# A two-helix minibinder at the surface of archease

The target was archease from an Actinomycetes bacterium, although the sequence used may represent only one domain of the protein.

Target sequence: MEEPRRWDPAGREEAYQDLDHPADVFLEVWGGDLPSLFENALFALYDHLAELETFDVEREEEIRLHAKDYSEALRALLAEALYRFETECFVAIRAEIAVDDAAVDQVGVTARLKGEVVDKTRHRLLTEVKAVTYHQLAVERAPEGGWKATLLFDV

Starting binder sequence: NEEIKEIIREILKVLHRELERLQEYFYEVGFDPYEGEEPEDEEVEEVLQIFKEFREIFRYLRELLNQ

The site on the target combined a helical face, carrying Glu72, Arg75, Glu80, Tyr83, Glu86 and Thr87, with a stretch of strand and loop running from Glu128 to His135. The binder was a 67-residue chain with two helices joined by a loop. Every structure and binding outcome described here was computed rather than measured.

Each step applied one or more swaps to the working design, meaning the best binder found up to that point, and was judged against it. Swaps were carried forward only where stated.

## Helix 1 and the adjoining loop

The first step concerned Asp32→Asn and Glu35→Ser, which together left predicted binding about the same. In the binder's loop, both original residues had hydrogen-bonded to target His135. Asn32 kept its bond and also lay against the histidine, whereas the short Ser35 made no lasting contact. The gain and the loss may have offset each other.

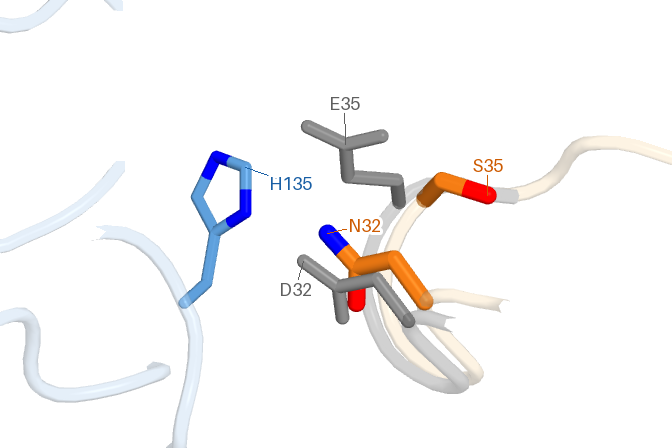
Asp32→Asn and Glu35→Ser beside target His135, with old side chains in gray, new ones in orange and the target residue in blue. These views use one predicted model apiece and draw its polar contacts as dashes; some don't hold up in repeat predictions, and the text doesn't count them.

Bearing Glu20→Lys, the binder was predicted to bind far less strongly. Glu20 on helix 1 had formed a salt bridge with target Arg75, and the lysine variant could not be placed reliably on the target. Reversing the charge probably turned an attraction into a repulsion.

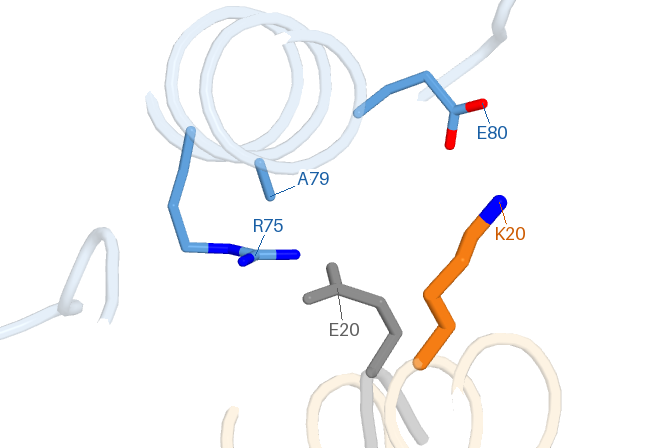
Glu20→Lys with target Arg75, Ala79 and Glu80.

Glu20→Gln left the modelled hold on the target much as it was. The salt bridge to target Arg75 became a hydrogen bond, while binder Gln23 settled against the same arginine and binder Tyr27 hydrogen-bonded to target Asp69. A neutral polar partner for Arg75 therefore seemed sufficient.

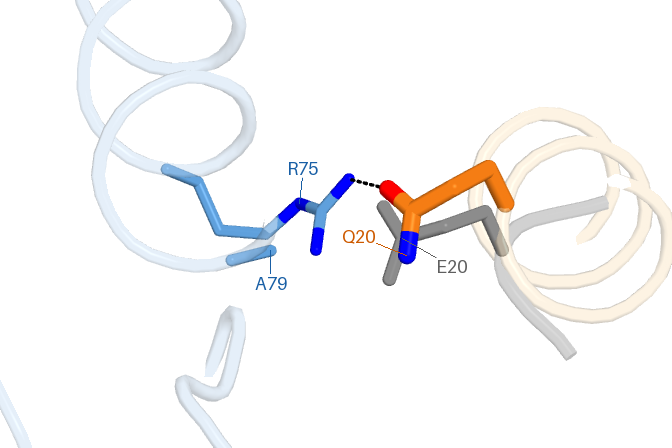
Glu20→Gln with target Arg75 and Ala79.

The modelled complex suggested that Gln23→Met tightened binding greatly. Glutamine had rested against target Tyr134 alone, but methionine reached both Tyr134 and Arg75. Its flexible, nonpolar side chain plausibly suited the aromatic ring and the hydrocarbon stem of the arginine. Binder Tyr27 also gained packing and a hydrogen bond with target Asp69, although binder Glu24 came close to the like charge of target Glu72. Met23 entered the working design.

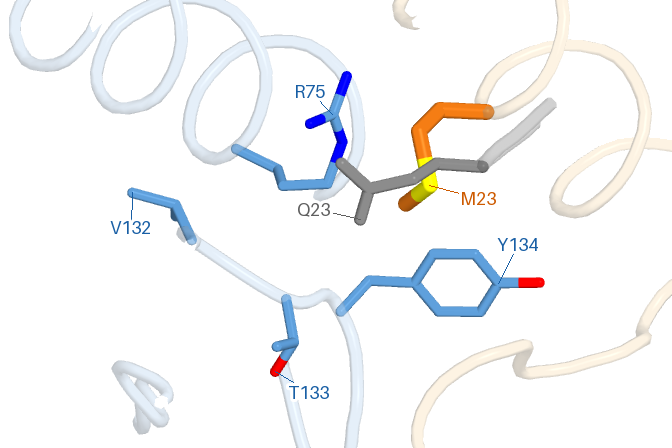
Gln23→Met with target Arg75, Val132, Thr133 and Tyr134.

The form carrying Arg9→Lys and Lys13→His was computed to grip the target about as tightly as the working design. The original residues, early in helix 1, had only grazed target Thr87 and Tyr83, respectively. Lys9 formed a salt bridge with target Glu88 and His13 a backbone hydrogen bond with target Tyr83, but these additions brought no evident benefit.

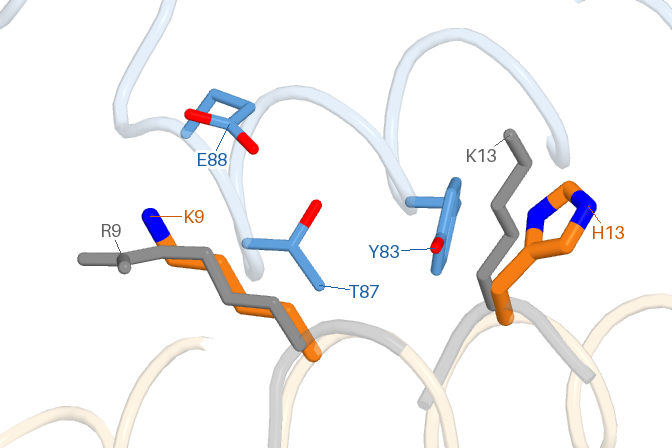
Arg9→Lys and Lys13→His with target Tyr83, Thr87 and Glu88.

The next step combined Leu12→Ile, Glu28→Thr and Glu35→Asp, and it hurt predicted binding. Leu12 had sat against target Thr87, whereas isoleucine merely brushed target Glu86. Thr28 lost the salt bridge to target Lys68, and the shorter Asp35 scarcely reached target His135. The binder also shifted, separating its His16 from target Glu80 and its Met23 from target Arg75. New contacts elsewhere apparently did not compensate, and no single swap could be blamed.

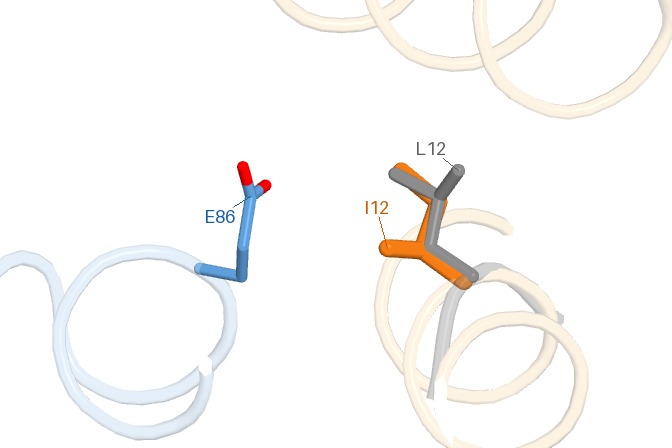
Leu12→Ile near target Glu86, with the old binder superimposed on the new pose.

With Met23→Trp and Gly30→Tyr, the binder was expected to bind far more weakly. Met23 had contacted target Arg75 and Tyr134, while Gly30 in the loop had no stable partner, and the variant yielded no dependable arrangement. Tryptophan may have been too bulky, or the loop may have needed glycine's flexibility.

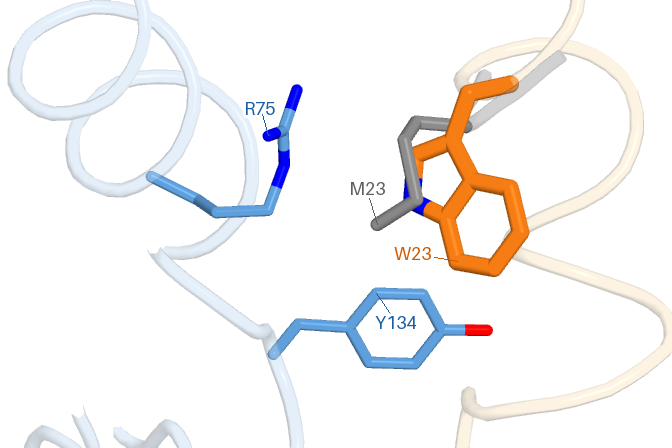
Met23→Trp with target Arg75 and Tyr134, the variant superimposed on the earlier design's pose.

His16→Asp with Glu24→Gly left the computed hold much looser. His16 had hydrogen-bonded to target Glu80 and leaned on both Glu80 and Tyr83, whereas aspartate only skimmed target Arg75. Gly24 removed the like charge near target Glu72. The binder moved, losing the salt bridge from its Glu20 and packing by its Leu12 and Met23. An acid replacing the partner of target Glu80 was a plausible cause, though that swap was not tested alone.

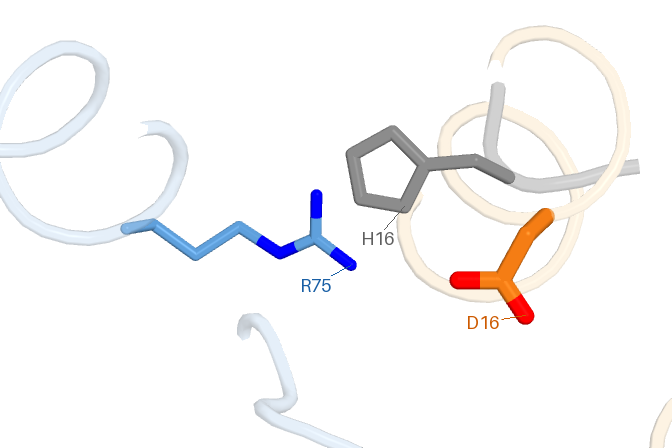
His16→Asp near target Arg75, with the old binder superimposed on the new pose.

## Helix 2 and the loop

In the model, Glu63→Asp with Asn66→His tightened binding. Position 63 made no consistent contact before or after. Asn66, near the end of helix 2, had hardly reached target Glu86, while histidine hydrogen-bonded to that residue's backbone and lay against target Thr87. The contacts pointed to His66, but its effect was not isolated, and both swaps were carried forward.

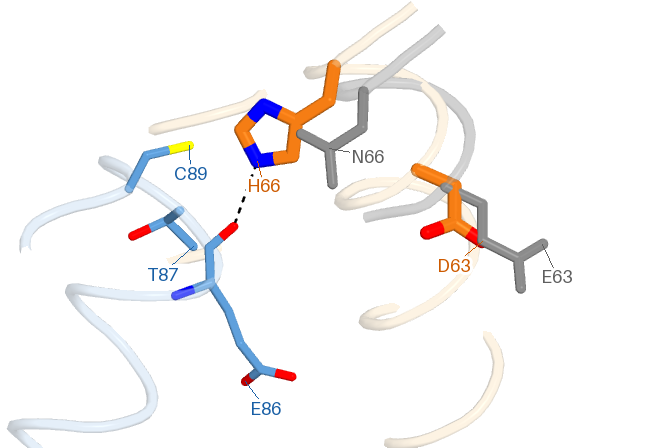
Asn66→His and Glu63→Asp with target Glu86, Thr87 and Cys89.

The Glu24→Gly, Glu35→Phe and Arg62→Leu form was predicted to grip more tightly. Phe35 gave up a hydrogen bond to target His135 but spread across target Thr133, His135 and Leu152. Leu62 lost the salt bridges to target Glu86 and Glu128 and nestled against target Glu86 and Thr87, while binder Arg59 took up a bridge to Glu86. Position 24 remained marginal. Broader nonpolar contact may explain the joint gain, and all three swaps joined the working design.

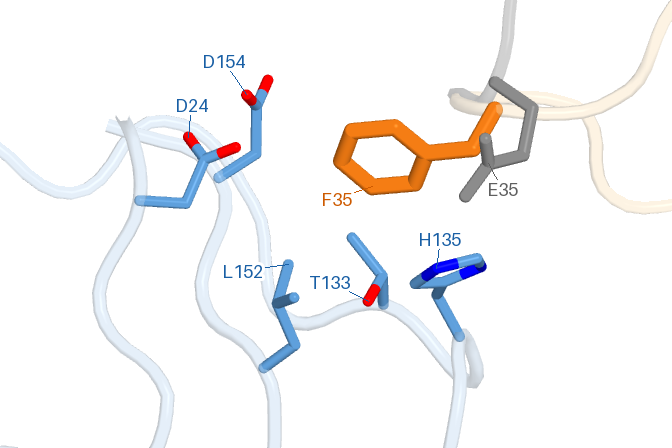
Glu35→Phe with target Asp24, Thr133, His135, Leu152 and Asp154.

A further step introduced Leu22→Met, Tyr34→Phe and Arg59→Phe, with little change in predicted binding. Position 22 stayed out of contact, and Phe34 covered target Ala131 and Thr133 as tyrosine had. Phe59 exchanged salt bridges with target Glu86 and Glu128 for packing against target Lys130, and binder Phe58 gained contact with target Glu86, apparently an even trade.

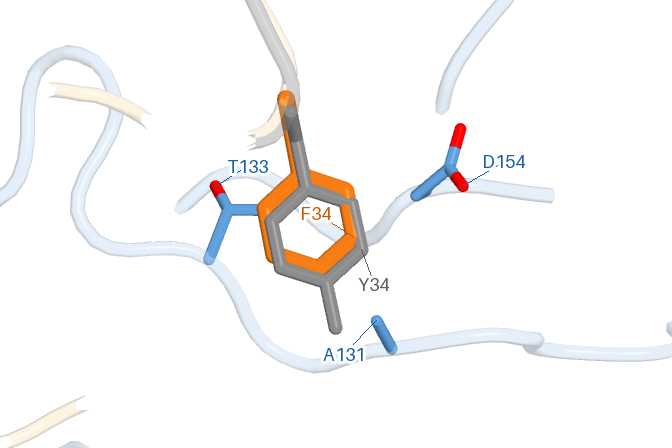
Tyr34→Phe with target Ala131, Thr133 and Asp154.

Bearing Asp32→Phe, the binder was computed to bind far less strongly. Aspartate had both rested on and hydrogen-bonded to target His135, whereas phenylalanine lay against target Tyr134 instead. Since asparagine had been tolerated in an earlier pair of swaps, this loop position seemed to need a small hydrogen-bonding side chain more than a charge.

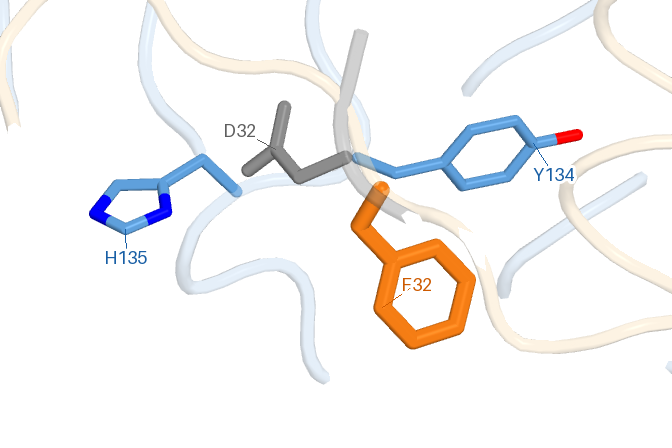
Asp32→Phe with target Tyr134 and His135.

## The target's helical face and the segment around Tyr134

Arg9→Lys, Tyr34→Phe and Phe58→Lys left the predicted hold essentially as it was. Lys9 paired with target Glu88, and Phe34 added target Asp154 to its existing contacts. Position 58 traded packing on target Tyr83 for a salt bridge to target Glu86. Perhaps cancelling these gains, binder Arg59 lost its own bridge to Glu86 and approached the positive target Lys130, while binder Leu62 parted from target Thr87.

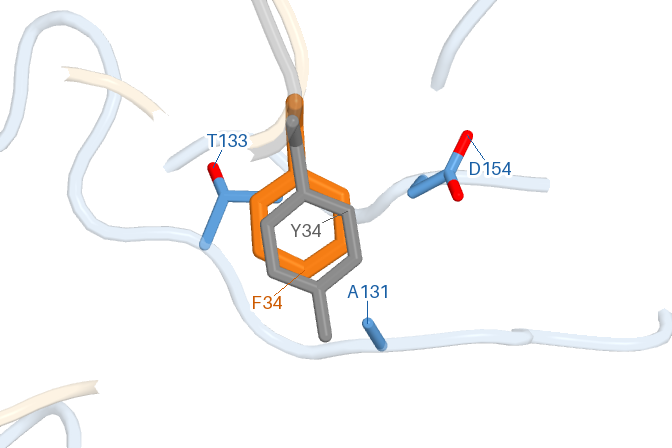
Tyr34→Phe beside target Ala131, Thr133 and Asp154.

The modelled complex suggested that Arg9→Lys and Lys13→His, repeated in the updated working design, again made little difference. Glancing contacts once more gave way to a salt bridge with target Glu88 and a backbone hydrogen bond with target Tyr83. Competition from water may have limited the value of these bonds.

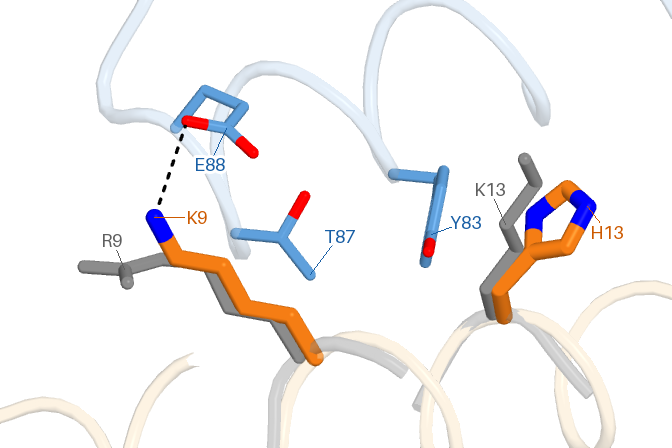
Arg9→Lys and Lys13→His beside target Tyr83, Thr87 and Glu88.

The Tyr27→Lys and Phe58→Ile form was expected to grip less tightly. Lys27 formed salt bridges with target Asp69 and Glu72 and still lay against target Glu72 and Tyr134, but lacked tyrosine's packing on Asp69. Ile58 no longer reached target Tyr83, and binder His16 lost its packing on target Glu80. The new charge pairs apparently could not make up for removing both rings.

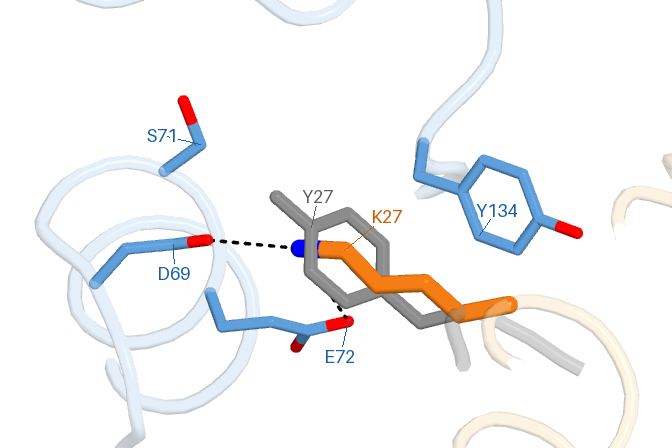
Tyr27→Lys with target Asp69, Ser71, Glu72 and Tyr134.

Another step brought together Phe26→His, Tyr27→Phe and Tyr34→Trp, which severely weakened predicted binding. Position 26 lost its packing and backbone hydrogen bond with target Tyr134. Phe27 still met Tyr134 but, lacking a hydroxyl, made no hydrogen bond to target Asp69, and it also left target Glu72. Trp34 kept the old contacts and added target Asp154, while binder His16, Met23 and Phe35 each lost some packing. The losses at positions 26 and 27 offered a likely but unproven explanation.

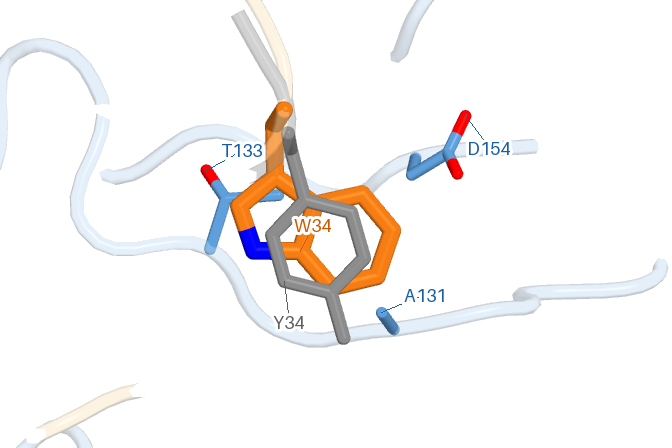
Tyr34→Trp with target Ala131, Thr133 and Asp154.

With Arg9→Lys alone, the binder's computed binding strength was about unchanged. Arginine had only brushed target Tyr83 and Thr87, while lysine lay against target Glu88 and formed a salt bridge with it. As in the combined swaps, this peripheral pairing appeared to add little.

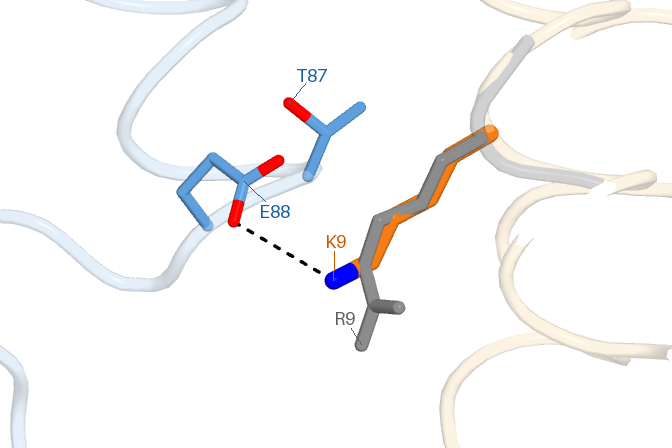
Arg9→Lys with target Thr87 and Glu88.

## The interface as a whole

The best design carried Gln23→Met, Glu24→Gly, Glu35→Phe, Arg62→Leu, Glu63→Asp and Asn66→His. It was predicted to bind far better than the starting binder, and its interface was modelled with confidence.

Final binder sequence: NEEIKEIIREILKVLHRELERLMGYFYEVGFDPYFGEEPEDEEVEEVLQIFKEFREIFRYLLDLLHQ

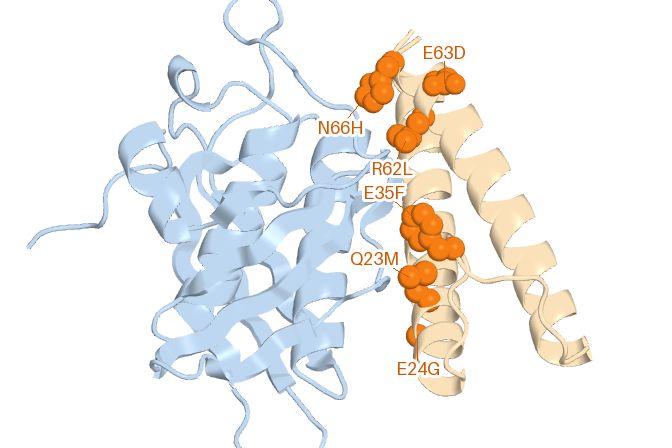
The final complex, with the target in pale blue, the binder in pale orange and the side chains that differ from the start as orange spheres.

On binder helix 1, the predictions most clearly favored methionine at position 23, against target Arg75 and Tyr134, and glutamate or glutamine at position 20 to engage the same arginine. Combined swaps also supported keeping the binder's His16 opposite target Glu80 and Tyr83, and its aromatic Phe26 and Tyr27 around target Tyr134. In the loop, the models preferred a small polar residue at 32 for target His135 and accepted tyrosine or phenylalanine at 34. Nonpolar Phe35, along with Leu62 and His66 on helix 2 near target Glu86 and Thr87, was favored only as part of combined swaps.

The predictions argued against a positive charge at binder position 20 and a large nonpolar ring at 32, and less directly against an acid at 16 or tryptophan at 23. Additional salt bridges to target Glu88, Asp69 or Glu72 came with no predicted improvement, whereas every predicted gain was accompanied by broader packing on the target.